The target is the Streptomyces immunity protein Imm1.

Target sequence: MSTASEVRSLSVCARWHDGLVADLERIAAEITAYVRALDESTTLRHHFRHADEEGGLWYIEAVPDRGELTVIKQAELTSAGQLHRYSWEHLEDEHGGLTDRAIDPEEDPLEAIPVEEFQRVWTR

Starting antibody Fv, numbered sequentially along each chain: VH: EVQLVESGGGLVQPGGSLRLSCAASGFISDVFPMNWVRQAPGKGLEWVSWIRILKGSIYYADSVKGRFTISRDNAKNSLSLQMNSLRDEDTAVYYCAREVYETDGKPTEVWGQGTTVTVSS VL: DIQMTQSPSSVSASVGDRVTITCRASQGIYNYVAWYQQKPGKAPKFLIYAASRLASGVPSRFSGSGSGTDFTLTISSLQPEDFATYYCLQEYSEPDTFGGGTKVEIK

Predicted structure:
Amino acid sequence: MSTASEVRSLSVCARWHDGLVADLERIAAEITAYVRALDESTTLRHHFRHADEEGGLWYIEAVPDRGELTVIKQAELTSAGQLHRYSWEHLEDEHGGLTDRAIDPEEDPLEAIPVEEFQRVWTR
Amino acid sequence: EVQLVESGGGLVQPGGSLRLSCAASGFISDVFPMNWVRQAPGKGLEWVSWIRILKGSIYYADSVKGRFTISRDNAKNSLSLQMNSLRDEDTAVYYCAREVYETDGKPTEVWGQGTTVTVSS
Amino acid sequence: DIQMTQSPSSVSASVGDRVTITCRASQGIYNYVAWYQQKPGKAPKFLIYAASRLASGVPSRFSGSGSGTDFTLTISSLQPEDFATYYCLQEYSEPDTFGGGTKVEIK
């Protein structure tokens, strides 16, 4: 299963809410507050890289939350060299959005990377 | 403002079943986890189950796995806990609780007042 | 499962006292600790998350500290409304587990 394709195919608000959504602005605000709380309170961080089927690279910062790893920052470097960044400050745009899936390092095809590798991409 | 009210508690014989409900007044988002926590008479708190509906994650304490099922009723804006094969040690006050994240990034929690389950011969 | 060993099980204190409660995790859990207050017949009240951060609306006389395996809740000047039972909770790994509780009683 391609994790990158799933993320690109759905808006963050739709992915975070199953079924019909009556108030997308309120849902986005709640997601923002949740991810911000994790970003500001958590010192333990995990970083991963994944090559997608289209020749692009995905870089992820995730934190533990109740036995799951939740993505709080996501950088998508396309094969054409365009960089798209998602966080609580920028949940989504026309190119994609912050994934709502909990990740599992043992099942998902993600390569653990050092924080310095993630930061070189995140701060470009 | 969100308020949670539990219901469905009562007296039941060992091996019996009960279904607890947690009804919400006010807006409830599916984004954040909802929990069942119980407290036996004179004892401490025990986490029972939680569900994050949007992500589809469901977890149970080992003591209730296979006997309890957490689920959500979207139409009624409520959370349910189906309890089967009840045992004496399931006697407790059962609370539902929900995390809320304020716009300043500080979390809080809303808890119901609890419903009592007594499993006795 | 991660066990949280809470101590003391009870403490007798007077208004104005400094009260310290500890929890020890059976393994490293970084700062994934929450603290709760519970009064008899009432639902628990959320106090502290991430070991040291105050939840919304919690008075500043409450503070938390610790990382790894050893955690502390401190009430700097006990008030009449602080007589209650306090619980720690680890949120690092499912299943989430509470400590056994510390009852703070009037001396």

All complexes here are computer models, so every contact and binding outcome is predicted rather than measured.

The first variant carries VL E91D and E94S in CDR-L3, where both glutamates only graze target R66 and G67. Predicted affinity increases, and the variant becomes the incumbent. VL D91 makes a backbone-to-backbone hydrogen bond with target R66, VL S94 bonds to the same backbone, and VL D96 gains a salt bridge to that arginine. Shorter side chains may let the loop settle closer, though neither mutation can be credited alone.

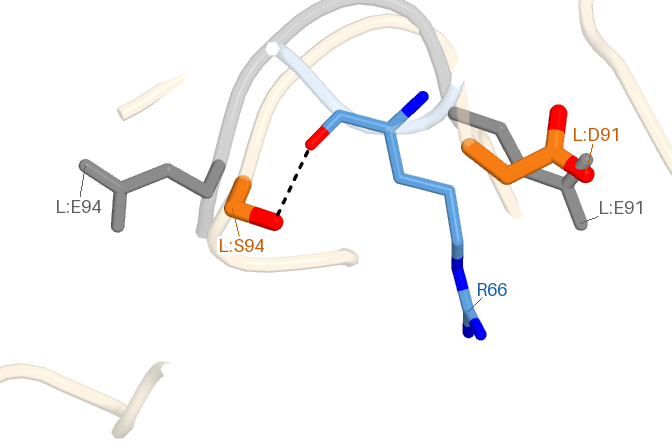
VL E91D and E94S beside target R66, with old side chains gray, new ones orange and target residues blue. Dashes in these pictures mark polar contacts in a single prediction; the text counts only contacts that most of the models share.

Next come VH F32Y and VL R53K. The CDR-H1 phenylalanine rests against target E30 and Y34, and the CDR-L2 arginine hydrogen-bonds to the backbone of target E40. The pair is superior by the score and is carried forward. VH Y32 has the same partners, VL K53 keeps the bond while lying against target S41, and VH T103 gains a backbone hydrogen bond to target R36. The fit along this helix may be closer, but the two contributions are not separated.

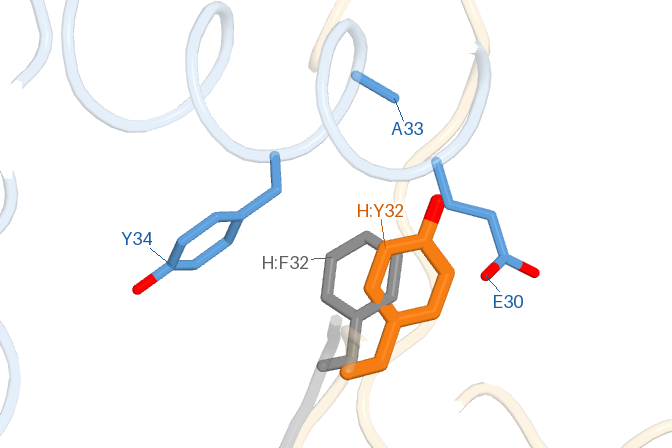
VH F32Y with target E30, A33 and Y34.

VH V31L enlarges a CDR-H1 valine that sits against target E30, I31 and Y34. The result is a predicted loss, so valine stays. Leucine keeps those neighbors and also reaches target W16, while VL A50 meets target S41. These added contacts do not explain the loss; possibly the compact valine suits the loop's shape better.

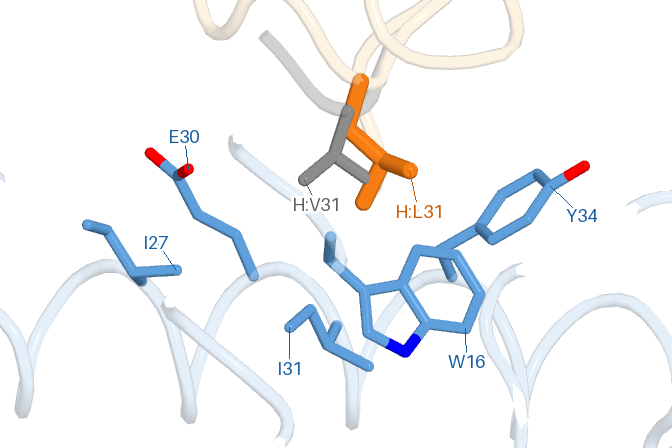
VH V31L among target W16, I27, E30, I31 and Y34.

VL Y32S is paired with the reversion VL K53R. The CDR-L1 tyrosine covers target T42 and P64 and hydrogen-bonds to the P64 backbone, while the lysine engages target E40 and S41. Predicted affinity decreases, and the incumbent stands. Serine finds no lasting contact, arginine touches target S41 without bonding to E40, and VH T103 loses its bond to target R36. Removing the ring is a plausible cause, although the reversion may contribute.

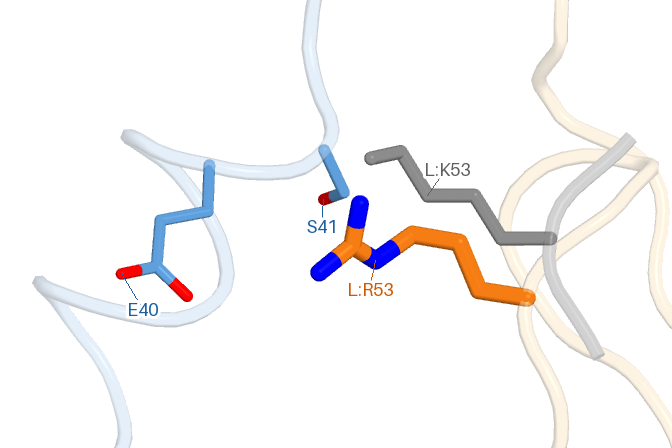
VL K53R next to target E40 and S41.

In CDR-H2, VH K55R replaces a lysine that hydrogen-bonds to target T70 and leans on target D100. This mutation is predicted to stabilize the complex and joins the incumbent. Arginine retains the bond to target T70, adds a salt bridge to E68 and a hydrogen bond to the D100 backbone, and lies against T70 and A102. Its broad guanidinium group probably links acceptors that lysine's amine cannot reach simultaneously.

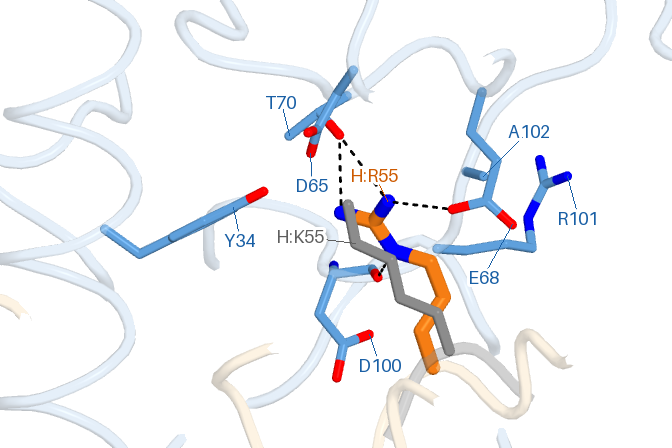
VH K55R amid target residues including E68, T70, D100 and A102.

The next variant combines VH S29Y and W50Q. The serine hydrogen-bonds to target E30, and the tryptophan lies against target R66. A large predicted loss follows, and both are dropped. The complex cannot be modeled reliably, leaving no new contacts to interpret. Crowding near target E30 or loss of the aromatic surface beside R66 could be responsible.

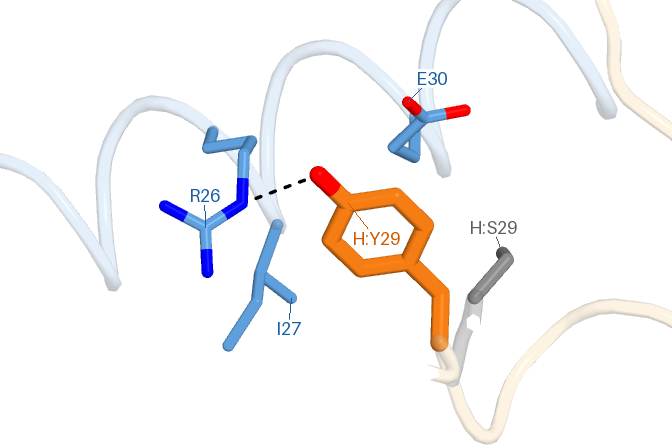
VH S29Y with target R26, I27 and E30.

VH T103P alters a CDR-H3 residue whose backbone hydrogen-bonds to target R36. It brings a predicted gain and is kept. In this model proline only brushes target A33 and R36, so contacts do not account for the result. Its ring restricts the backbone and may hold the loop in a shape suited to binding.

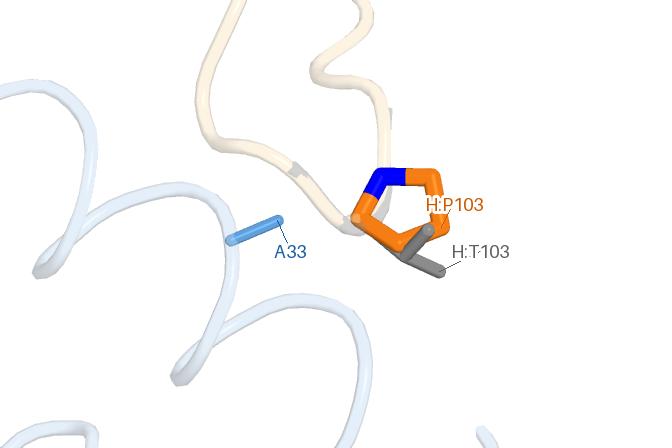
VH T103P near target A33.

The reversion VH Y32F comes with VL D96L. The tyrosine contacts target E30 and Y34, and the CDR-L3 aspartate forms a salt bridge with target R66. Predicted affinity rises, making this the incumbent. Phenylalanine keeps the same partners, and leucine now rests against target R66. VH N35 loses its hydrogen bond to that arginine, and VH R52 its salt bridge to target D65. With VH E99 still supplying a countercharge, target R66 may be better served by a nonpolar neighbor, though the leucine is not tested alone.

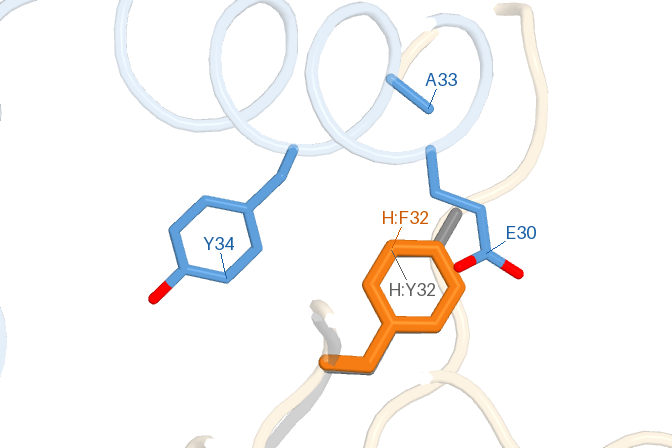
VH Y32F with target E30, A33 and Y34.

VH F32P and Y101E replace two rings on one target helix, the first touching E30 and Y34, the second A33, Y34 and A37. The variant is far inferior by the score and is set aside. Proline retains only target Y34, and glutamate scarcely reaches target A33. Lost aromatic coverage is the likely cost, and proline may also distort CDR-H1.

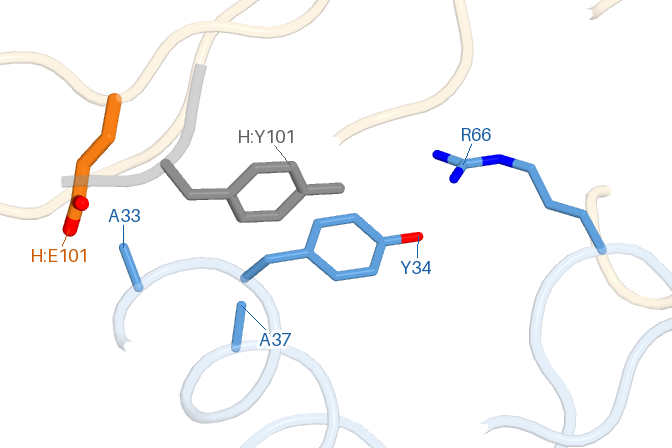
VH Y101E with target A33, Y34, A37 and R66.

VH F27R and S29D put charges into CDR-H1, where phenylalanine lies along target R26 and serine bonds to target E30. Predicted affinity falls, and neither is retained. VH D29 forms a salt bridge with target R26 but sits near the acidic target E30, while VH R27 presses its positive charge close to target R26. Like-charge repulsion plausibly outweighs the new pairing.

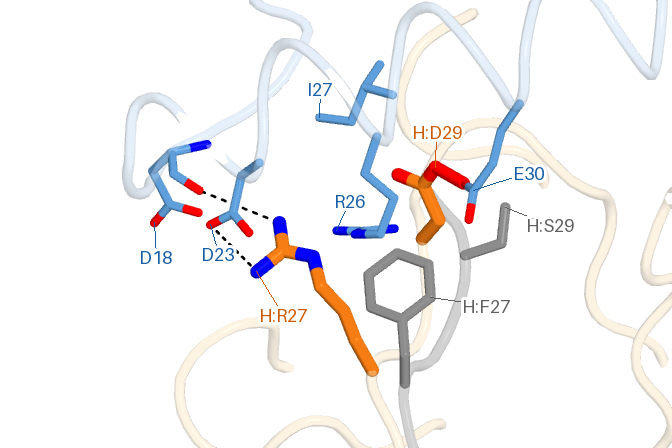
VH F27R and S29D with target D18, D23, R26, I27 and E30.

Another CDR-H1 variant joins VH F27I with D30S. The phenylalanine contacts target R26, whereas the aspartate merely skims target I27 and E30. Together they are predicted to destabilize the complex, leaving the incumbent unchanged. Isoleucine hardly meets target R26, and serine makes only marginal contacts. A flat ring may support the arginine better than a branched chain does, but the serine's effect is unresolved.

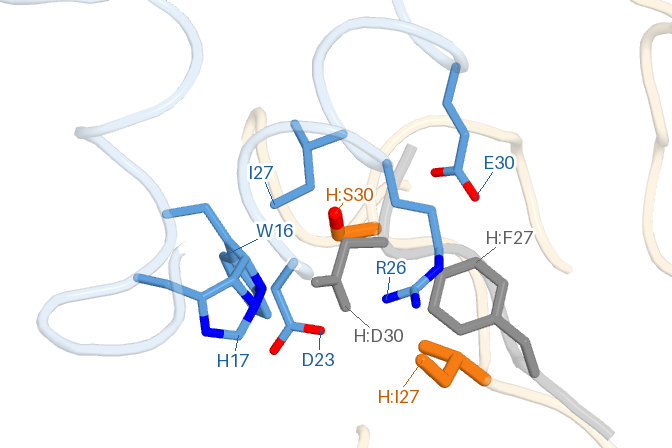
VH F27I and D30S with target residues including W16, R26, I27 and E30.

VH Y101M is tried with VL N31Y. The tyrosine spans target A33, Y34 and A37, and the asparagine hydrogen-bonds to the backbone of target S41. Predicted affinity decreases sharply, and the pair is discarded. Methionine keeps both target alanines but misses Y34. VL Y31 lies against target T42 and L44 and bonds to the T43 and L44 backbones, while VH R52 and R55 lose their salt bridges to target D100. The new VL contacts apparently cannot offset what is lost.

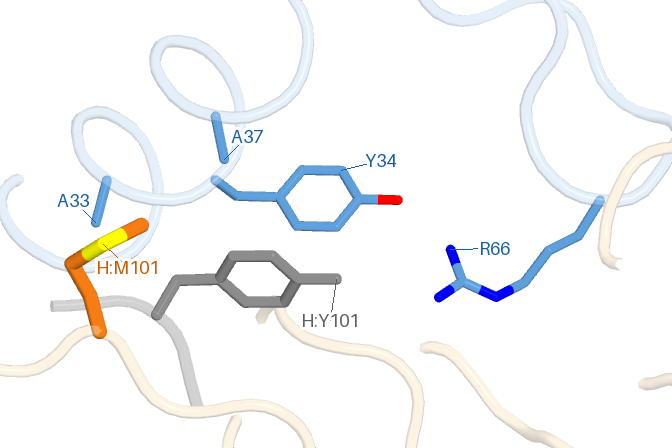
VH Y101M with target A33, Y34, A37 and R66.

VH Y101W, on its own, enlarges the ring over target A33, Y34 and A37. The predicted loss is large, so tyrosine remains. Tryptophan touches the same residues, but VH V31 loses contact with target I27 and E30, and VH P33 with target Y34. The bulkier ring may displace CDR-H1, which suggests that aromatic character alone is insufficient here.

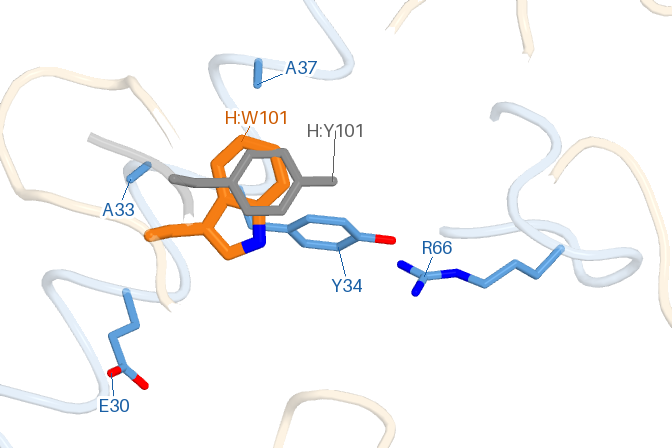
VH Y101W with target E30, A33, Y34, A37 and R66.

VH Y59R and VL Y30E exchange tyrosines for charged residues. The first touches and hydrogen-bonds to target E68, and the second rests on target L44. By the score this variant is greatly inferior, and the incumbent holds. VH R59 makes a salt bridge with target E68, and VL E30 stays against target L44. VH R52 trades its salt bridge with target D100 for one with D65 and comes near the positive target R66. Crowded positive charge, a carboxylate against leucine, or both may explain the result.

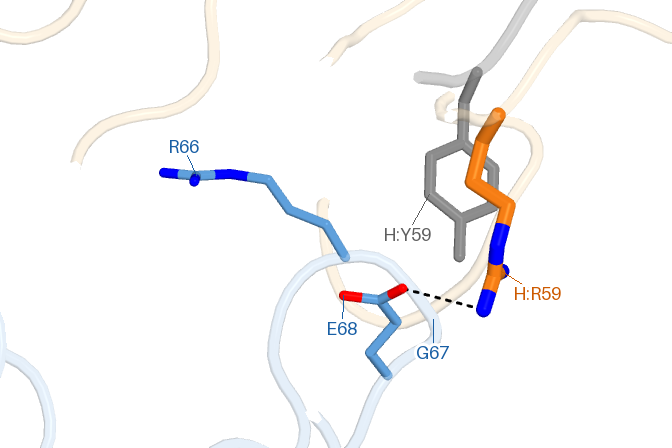
VH Y59R beside target R66, G67 and E68.

VH D30K accompanies VL Y30F. The aspartate is at the fringe of target I27 and E30, and the tyrosine contacts target L44. The outcome is a predicted loss, and neither mutation is adopted. Lysine gains a salt bridge to target D23, VH R98 gains one to target E30, and phenylalanine still meets target L44. VH P33 loses contact with target Y34, but the contacts give no clear explanation.

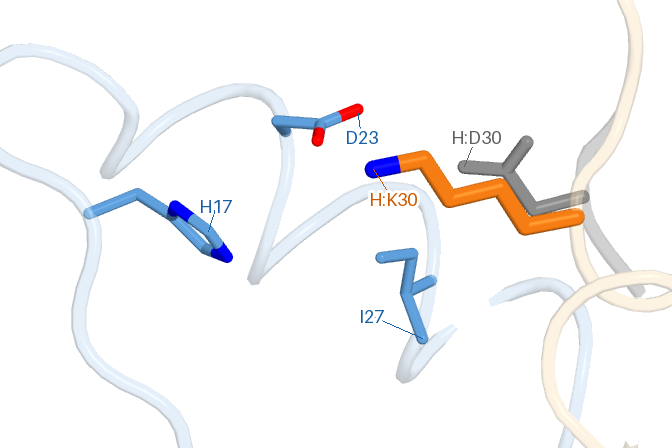
VH D30K near target H17, D23 and I27.

The best design overall is the incumbent formed by VH Y32F and VL D96L, which is far superior to the start by the score and has a confidently modeled interface. It differs from the start by VH K55R and T103P and by VL R53K, E91D, E94S and D96L.

Final sequence: VH: EVQLVESGGGLVQPGGSLRLSCAASGFISDVFPMNWVRQAPGKGLEWVSWIRILRGSIYYADSVKGRFTISRDNAKNSLSLQMNSLRDEDTAVYYCAREVYEPDGKPTEVWGQGTTVTVSS VL: DIQMTQSPSSVSASVGDRVTITCRASQGIYNYVAWYQQKPGKAPKFLIYAASKLASGVPSRFSGSGSGTDFTLTISSLQPEDFATYYCLQDYSSPLTFGGGTKVEIK

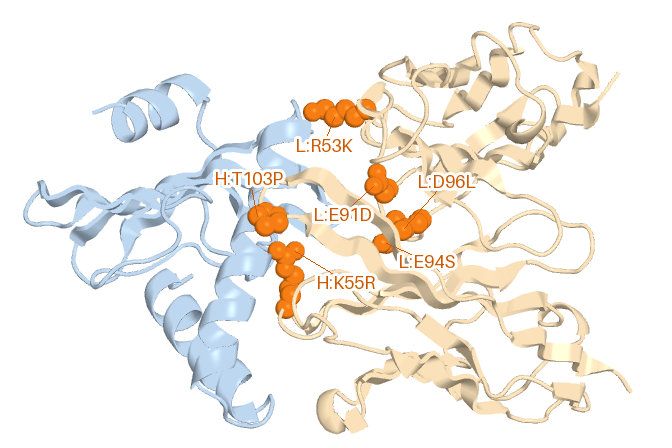
The whole final complex, with the target pale blue, the binder pale orange and side chains that differ from the start as orange spheres.

The predictions favor a binder that surrounds target R66, with an acid at VH E99, nonpolar surfaces at VH P33, VH W50 and VL L96, and short residues at VL D91 and S94 bonding to its backbone. Target E68, T70 and D100 suit arginine at VH 55, supported by VH R52, S57 and Y59. Along the target helix from R26 to A37, the preferred set is rings at VH F27 and F32, small side chains at VH S29 and V31, tyrosine at VH 101 and proline at VH 103. VL Y30, N31, Y32 and K53 cover the target's E40 to L44 stretch and P64 with rings and hydrogen bonds to the backbone.

The predictions disfavor extra bulk at VH 31 or 101 and, on the evidence of paired mutations, removing interface rings or placing like charges together. A new salt bridge alone does not assure a predicted gain.